Substitutions in a nanobody designed against a Rhodococcus anti-sigma factor antagonist

The starting design was a 126-residue nanobody (VHH) that rested all three of its CDR loops against an anti-sigma factor antagonist from an unclassified Rhodococcus. All structures and outcomes described here are computed predictions, untested by experiment.

Target sequence: MNRNHDTRSVEVTTARDGSVLIVSVRGDLDLDSTPMLTAALDRALSQTMPSAVIVDLTEVAFLSSTGMTALIDTHRRIGALAVVSNGPATTRPLMLVGLDEMLSLHADLDTALAAVSS

Starting nanobody sequence: QVQLVESGGGLVQAGGSLRLSCAVSGRTDDILLMGWFRQAPGKEREFVATIKTYIDKTLYADSVKGRFTISRDTAKNMVFLQMNSLKIEDTALYYCAVSKGINPGGRFRVSTVDYWGQGTQVTVSS

Co-folded model of the target and the binder:
């Protein structure tokens, strides 16, 4: 029997810490996989609107322009988006395009939580 | 935990140069900004220069642009401030600073600094 091969290049999980939505991403955020992130965001936001969203990219191996566009679109919807990024695969592209200055960028989750909890 | 130790301050005549050094130790892989602030007597601490660690992009206060240069030695975890054409108004206590976050607007502000050094005195005489 042939085993089903998992064809997903990304895993997206969501959690709430009080009124803050935490979205954790593992794998690649590219043209094919970014819809998994946007679908998870749409489901979570349709339930209860959070006071802020944190997208944790610390386990993302590749961040494409499509993935970065999804972050911009999330920022437009919420207004209080923080991104957790601490490796060259994600922090470098965010800084090169200037998104670190548009979004709230943090090296770890605790720092991001402190920044969005006012 | 991050520790910052500055050195290289001192007394110098106007028009002279100094090079400040900052040894950065502890957990450094999550630092996004490194930089320098200064505080003159009776004044608020003010931004001088910063470098974004992942892309080595530098930003300077207008008052020092063209005269000061920030740089890093990543292998030795060192941050430097080369100060040329020093003026009397550059007299201040100079602080090394790092941040693990960047707020909207992108400014390196006193309120967003996560770790400070002890400061090193720079005194510029006529």
């Amino acid at each position: 029997m042939n085993r089903n091969h998992d064809t997903r290049s990304v895993e997206v999980t969501t959690a709430r810490d009080g009124s803050v939505l935490i979205v954790s991403v593992r794998g690649d955020l590219d043209l094919d996989s970014t819809p998994m992130l946007t679908a998870a965001l749409d489901r979570a936001l349709s339930q209860t609107m959070p006071s802020a969203v944190i997208v944790d990219l610390t386990e993302v191996a590749f961040l494409s322009s499509t993935g970065m566009t999804a972050l911009i679109d999330t920022h437009r919807r919420i207004g209080a988006l923080a991104v957790v990024s601490n490796g060259p695969a994600t922090t470098r592209p965010l800084m090169l395009v200037g998104l670190d200055e548009m979004l709230s960028l943090h090296a770890d989750l605790d720092t991001a939580l402190a920044a969005v909890s006012s | 935990q991050v520790q910052l130790v500055e050195s290289g301050g001192g007394l110098v005549q106007a028009g002279g140069s100094l090079r400040l050094s900052c040894a950065v130790s502890g957990r450094t892989d999550d630092i996004l900004l490194m930089g320098w602030f200064r505080q003159a007597p009776g004044k608020e601490r003010e931004f001088v220069a910063t470098i974004k660690t992942y892309i080595d992009k530098t930003l300077y206060a207008d008052s020092v642009k063209g005269r000061f240069t920030i740089s890093r030695d990543t292998a030795k975890n060192m941050v430097f401030l080369q100060m040329n054409s020093l003026k009397i108004e550059d007299t201040a206590l100079y602080y090394c600073a790092v941040s693990k976050g960047i707020n909207p607007g992108g400014r390196f502000r006193v309120s967003t600094v996560d770790y400070w050094g002890q400061g090193t005195q720079v005194t510029v005489s006529s």

Residues are numbered sequentially along each chain, not by an antibody scheme. In CDR1, Leu32 lay against target Met95, Leu105, His106 and Ala107, while Asp30 sat near target Asp108. In CDR2, Lys52 formed salt bridges with target Asp100 and Glu101, Tyr54 reached from the target loop at Asn86 to the helix carrying Arg92 and Met95, and Ile55 leaned on that helix. In CDR3, Lys100, Ile102 and Gly105 made backbone-to-backbone hydrogen bonds with target Ala107, Leu105 and Glu101, respectively. Each trial was built on, and compared with, the best design so far, called the baseline.

In trial 1, modelling G101E suggested far poorer binding. Gly101 in CDR3 had only grazed target Leu105 and His106, and with glutamate there the nanobody could not be placed reliably. A long, charged side chain may be hard to accommodate so close to this target strand. The starting design remained the baseline.

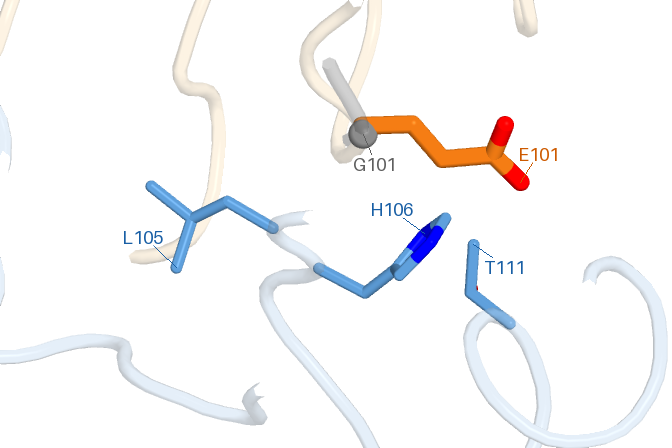
G101E laid onto the earlier design's pose near target Leu105, His106 and Thr111, with the old side chain in gray, the new one in orange and target residues in blue. Throughout, dashed lines are the polar contacts of just the one model drawn; the discussion ignores those that don't recur across predictions.

The L32G variant of trial 2 was predicted to bind far worse. Binder Leu32 had spanned target Met95 and the stretch from Leu105 to Ala107, whereas the glycine variant gave no dependable arrangement of the complex. Removing the side chain presumably emptied a hydrophobic site between helix and strand, and leucine was kept.

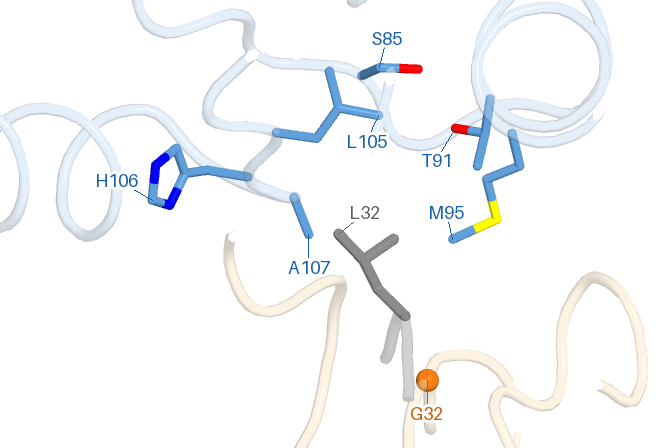
L32G, with target residues including Met95, Leu105, His106 and Ala107.

The predicted consequence of P104R, in trial 3, was roughly preserved binding. Pro104 in CDR3 had rested on target Ser104. Arginine instead reached target His75 and hydrogen-bonded to the backbone of Gly79, so the new contacts may have made up for the old one. The baseline was unchanged.

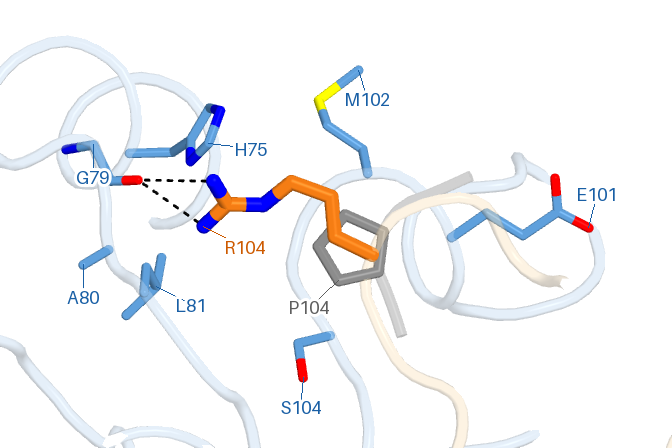
P104R, with target residues including His75, Gly79 and Ser104.

In trial 4, the P104A variant was set against the baseline, and its computed binding was inferior. The packing of proline against target Ser104 gave way to a hydrogen bond from the alanine backbone to that residue. Alanine perhaps gave up the ring's packing and rigidity without having arginine's reach to compensate. Proline was retained.

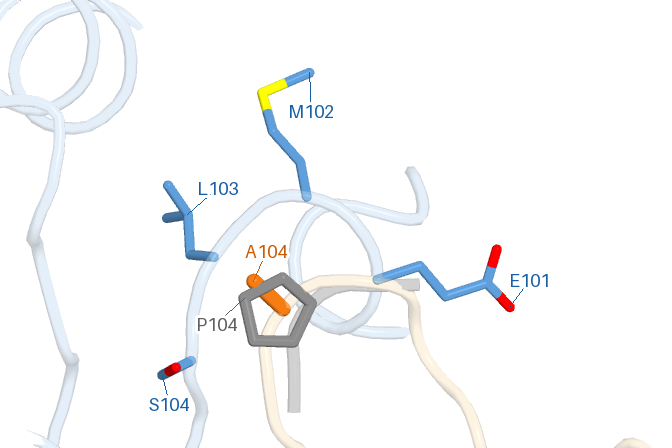
P104A beside target Glu101, Met102, Leu103 and Ser104.

For trial 5, the model suggested that G101A+N103F left affinity higher than before. In CDR3, Gly101 and Asn103 had made only glancing contacts, including with target His106, and both replacements now packed against that histidine. A methyl group and an aromatic ring offer nonpolar surface to an imidazole, although this trial alone could not divide the credit. The pair was carried into a new baseline.

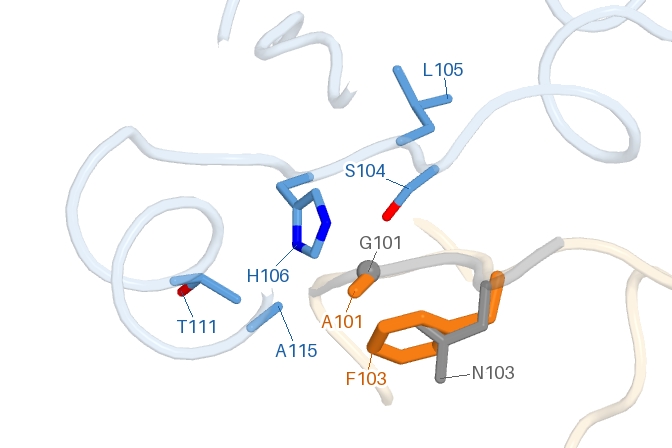
G101A+N103F, with target residues including His106, Thr111 and Ala115.

The substitution in trial 6 was D30S, which outperformed the baseline in predicted binding. Asp30 in CDR1 had packed against target Ala107 while holding its negative charge near target Asp108. Serine only brushed Ala107, and binder Leu32 regained its contact with that residue. Relief of charge repulsion plausibly outweighed the lost packing, and D30S was carried forward.

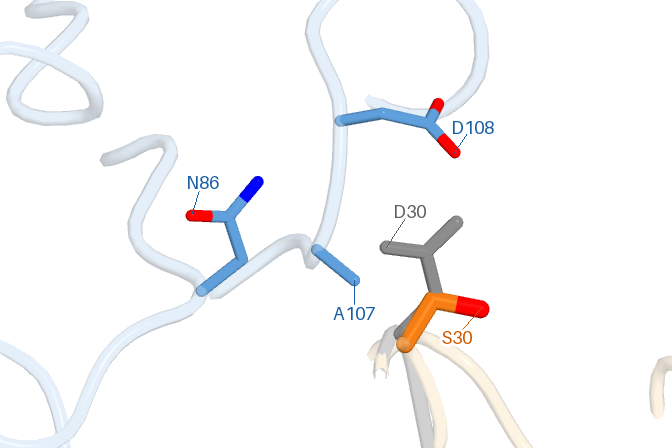
D30S near target Asn86, Ala107 and Asp108.

Evaluating I55P in trial 7 gave a prediction of much poorer binding. Ile55 in CDR2 had covered target Met95 and Leu96, but proline reached only Met95. Binder Leu32 also lost target Met95 and Ala107, and binder Tyr54 lost its hydrogen bond to target Asn86. New contacts, including a salt bridge from binder Lys57 to target Glu101, did not compensate. Proline probably fitted the helix poorly and shifted the loop, and it was not kept.

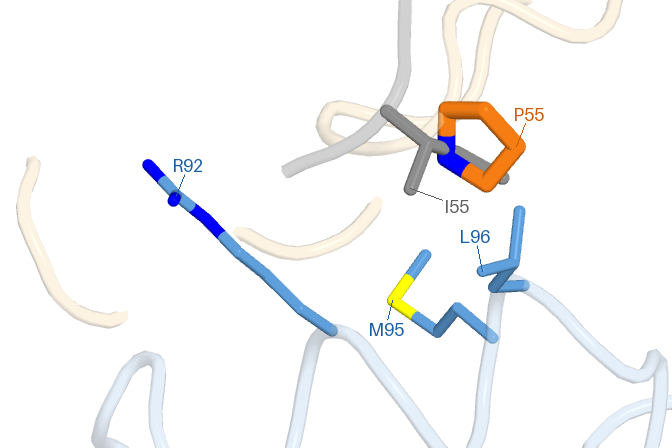
I55P against target Arg92, Met95 and Leu96.

The F103Y variant of trial 8 was expected to bind about as well as the baseline. Binder Phe103 had touched target His106 and Ala115, and tyrosine kept only the His106 contact. Either aromatic ring therefore seemed adequate beside the histidine, with no evident benefit from the hydroxyl. Phenylalanine stayed.

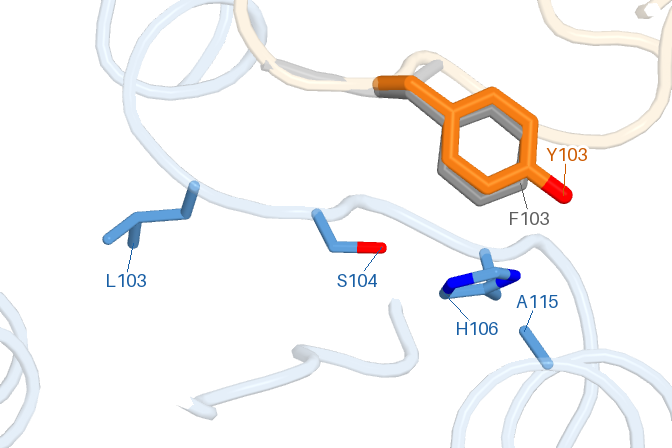
F103Y with target Leu103, Ser104, His106 and Ala115.

In trial 9, the modelled consequence of G106D was essentially preserved binding. Gly106 in CDR3 had skimmed target Glu101, and aspartate found no lasting partner. Binder Gly105 lost its backbone hydrogen bond, while binder Lys57, Phe103 and Pro104 gained contacts with target Glu101, Ser104 and Met102, respectively. These changes may have balanced out, and the baseline stood.

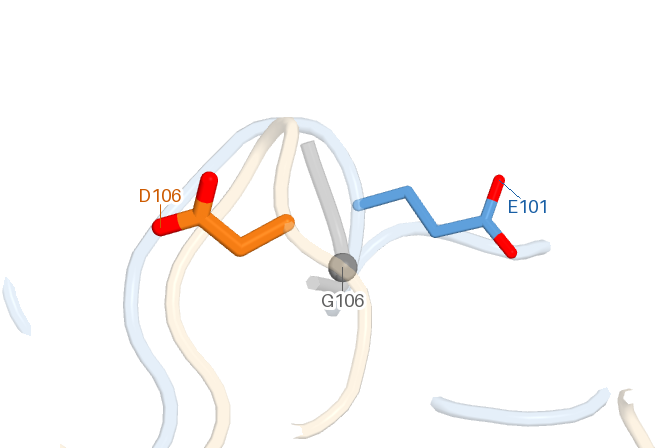
G106D near target Glu101.

When P104L was compared with the baseline in trial 10, its predicted binding was inferior. Binder Pro104 had lain against target Leu103 and Ser104, whereas leucine packed against Met102. Together with the alanine result, this suggested that nonpolar character alone could not replace the shape of proline. The substitution was dropped.

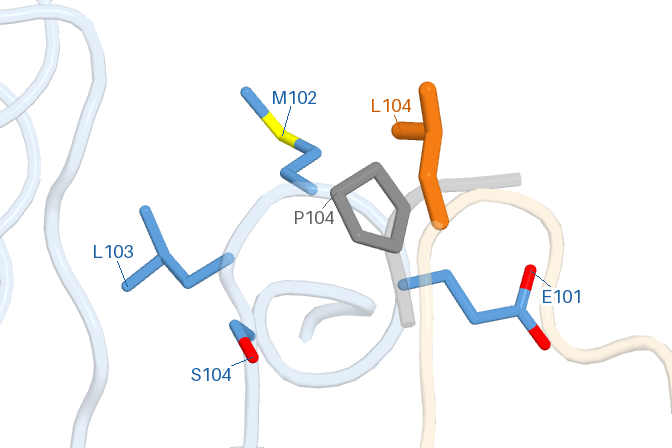
P104L beside target Glu101, Met102, Leu103 and Ser104.

According to the model, K100G in trial 11 left affinity about where it was. Lys100 in CDR3 had made a salt bridge with target Asp108 and a backbone hydrogen bond with target Ala107. Glycine preserved only the backbone bond, implying that this salt bridge added little, as is common for ion pairs open to water. The baseline kept its lysine.

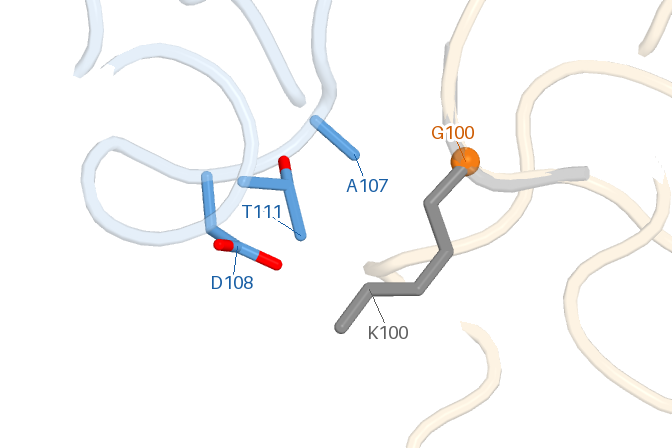
K100G with target Ala107, Asp108 and Thr111.

Trial 12 introduced the reversion A101G, which roughly matched the baseline in computed binding. The packing of binder Ala101 against target His106 dwindled to light contact with Leu105 and His106, and binder Pro104 lost touch with target Leu103. Since the methyl group seemed dispensable, the gain in trial 5 probably came mainly from N103F. Alanine nevertheless remained in the baseline.

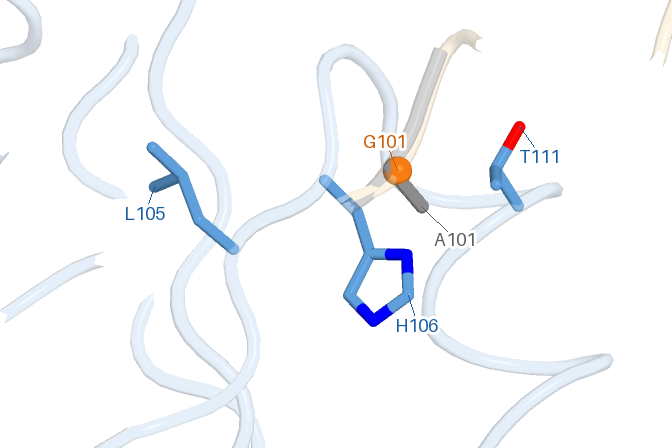
A101G near target Leu105, His106 and Thr111.

Modelling D29E in trial 13 suggested largely unchanged binding. Aspartate and glutamate at this CDR1 position both made only marginal contact with target Asn86. Lengthening a peripheral side chain without changing its charge apparently mattered little, and the substitution was not adopted.

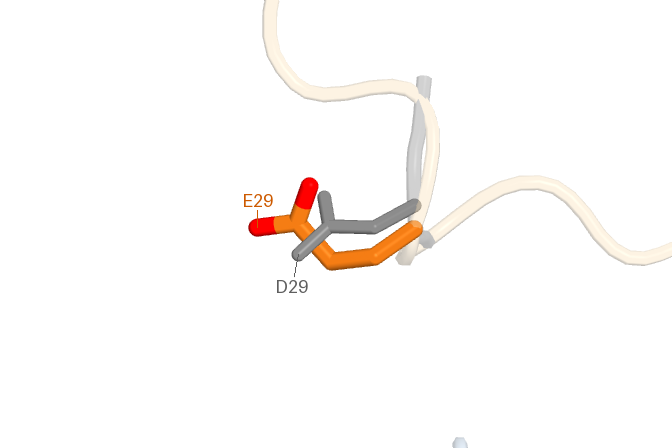
D29E, with no target residue close enough to be drawn.

The K52H+P104L variant of trial 14 was predicted to bind far worse. Binder Lys52 had packed against target Met95 and paired with Asp100 and Glu101, while binder Pro104 had met target Leu103 and Ser104. The variant had no trustworthy pose from which to read new contacts. P104L alone had been less damaging, which implicated K52H as well: histidine is shorter than lysine and mostly uncharged, a poor partner for two carboxylates. Neither substitution was kept.

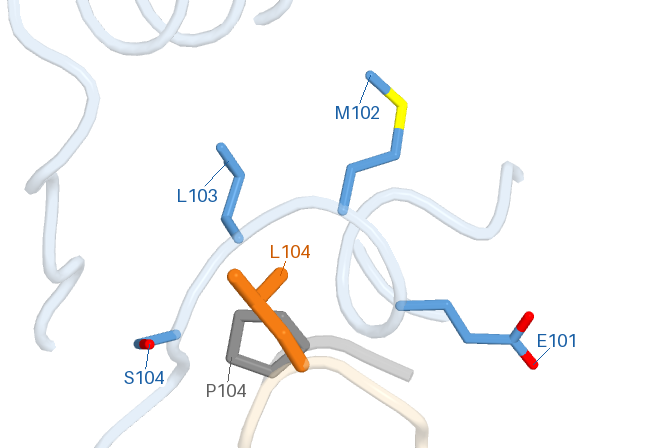
The P104L substitution of K52H+P104L, with target Glu101, Met102, Leu103 and Ser104.

The computed consequence of D114S, in trial 15, was strengthened binding. Neither aspartate nor serine at this CDR3 position made a persistent contact with the target, so the contacts did not explain the result. An indirect effect on loop shape or overall charge was possible. D114S joined the baseline.

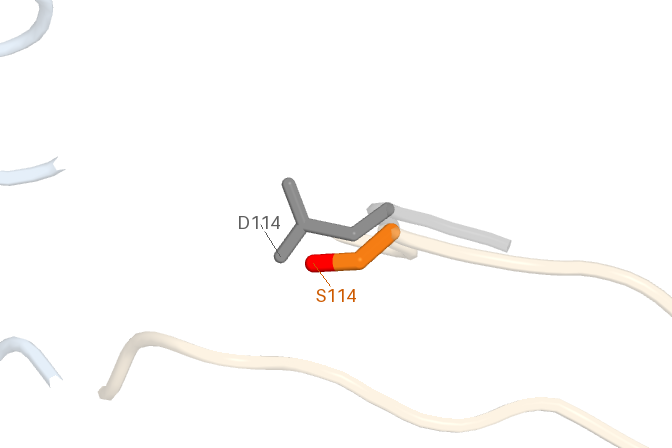
D114S, with no target residue near enough to be shown.

In trial 16, I55Q+I102S was set against the baseline, and its predicted binding was far inferior. Binder Ile55 had covered target Arg92, Met95 and Leu96, whereas glutamine held only Met95, adding a hydrogen bond to its backbone. Binder Ser102 kept the backbone bond to target Leu105 but lost isoleucine's packing against Asp100 and Leu105. Binder Leu32, Tyr54 and Gly105 each lost a contact too, although Phe103 and Pro104 gained some. Loss of hydrophobic surface was a likely cause, but the two substitutions were not separated, and both were discarded.

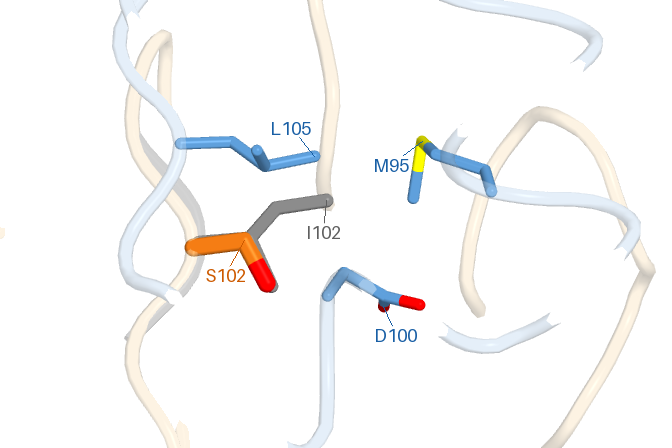
The I102S substitution of I55Q+I102S, with target Met95, Asp100 and Leu105.

For trial 17, the model indicated that I55L left affinity lower than before. Leucine touched the same target residues as isoleucine, namely Arg92, Met95 and Leu96, so no lost partner accounted for the decline. The branching of isoleucine may simply have fitted this helix more closely, and it was retained.

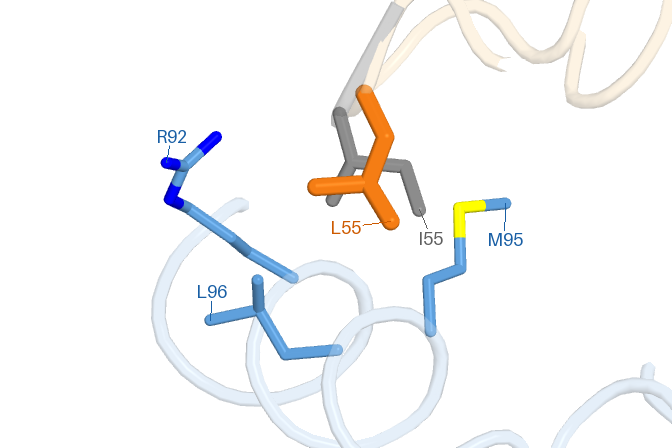
I55L against target Arg92, Met95 and Leu96.

The substitutions in trial 18 were S30D+A101E, which fell far short of the baseline in predicted binding. Binder Asp30 again packed against target Ala107, with its charge close to Asp108. The new glutamate at binder position 101 kept alanine's contact with target His106, hydrogen-bonded to it and reached Thr111. Some contacts were gained elsewhere, but binder Leu32, Ile55 and Gly105 each lost one. Both acidic residues had been unfavorable individually in earlier comparisons, so both plausibly contributed, and neither was carried forward.

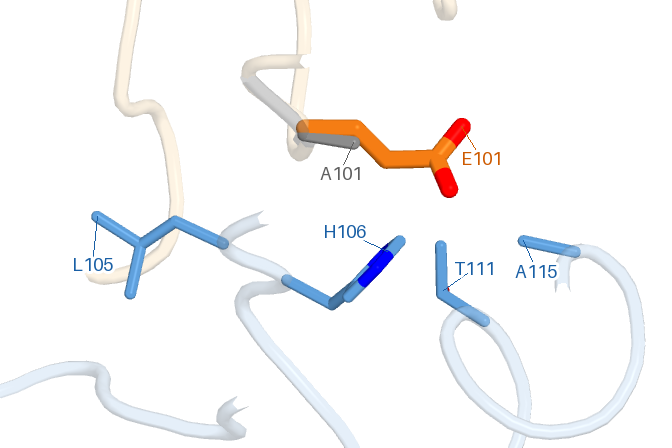
The A101E substitution of S30D+A101E, with target Leu105, His106, Thr111 and Ala115.

The best design overall was D30S+G101A+N103F+D114S. It was predicted to bind far better than the starting design, and its interface was modelled with confidence.

Final nanobody sequence: QVQLVESGGGLVQAGGSLRLSCAVSGRTDSILLMGWFRQAPGKEREFVATIKTYIDKTLYADSVKGRFTISRDTAKNMVFLQMNSLKIEDTALYYCAVSKAIFPGGRFRVSTVSYWGQGTQVTVSS

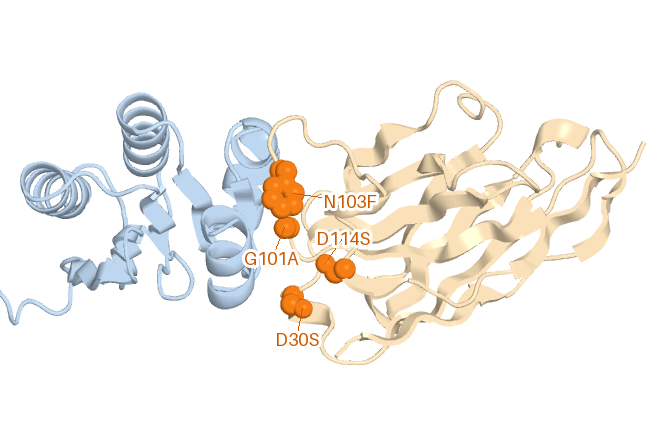
The whole final complex, with the target in pale blue, the binder in pale orange and the side chains that differ from the start as orange spheres.

Taken together, the predictions favored a binder that covered the region around target Met95 with closely fitting hydrophobic side chains: leucine at binder position 32 and, specifically, isoleucine at 55. They also favored an aromatic ring at 103 against target His106, and glycine or alanine at 101. Lysine at 52, facing target Asp100 and Glu101, and isoleucine at 102, against target Leu105, appeared worth keeping, although each was changed only within a pair. Binder Tyr54 made extensive contacts but was never varied, and the CDR3 backbone at 100, 102 and 105 supplied hydrogen bonds to the target backbone. Position 104 accepted proline or arginine, while 29, 100 and 106 tolerated the substitutions tried.

The predictions argued against aspartate at binder position 30 near target Asp108 and against glutamate at binder position 101, and they preferred serine to aspartate at 114 for no visible reason. They likewise disfavored removing the side chain at 32, placing alanine or leucine at 104, and reshaping the side chain at 55, even by a change as conservative as leucine.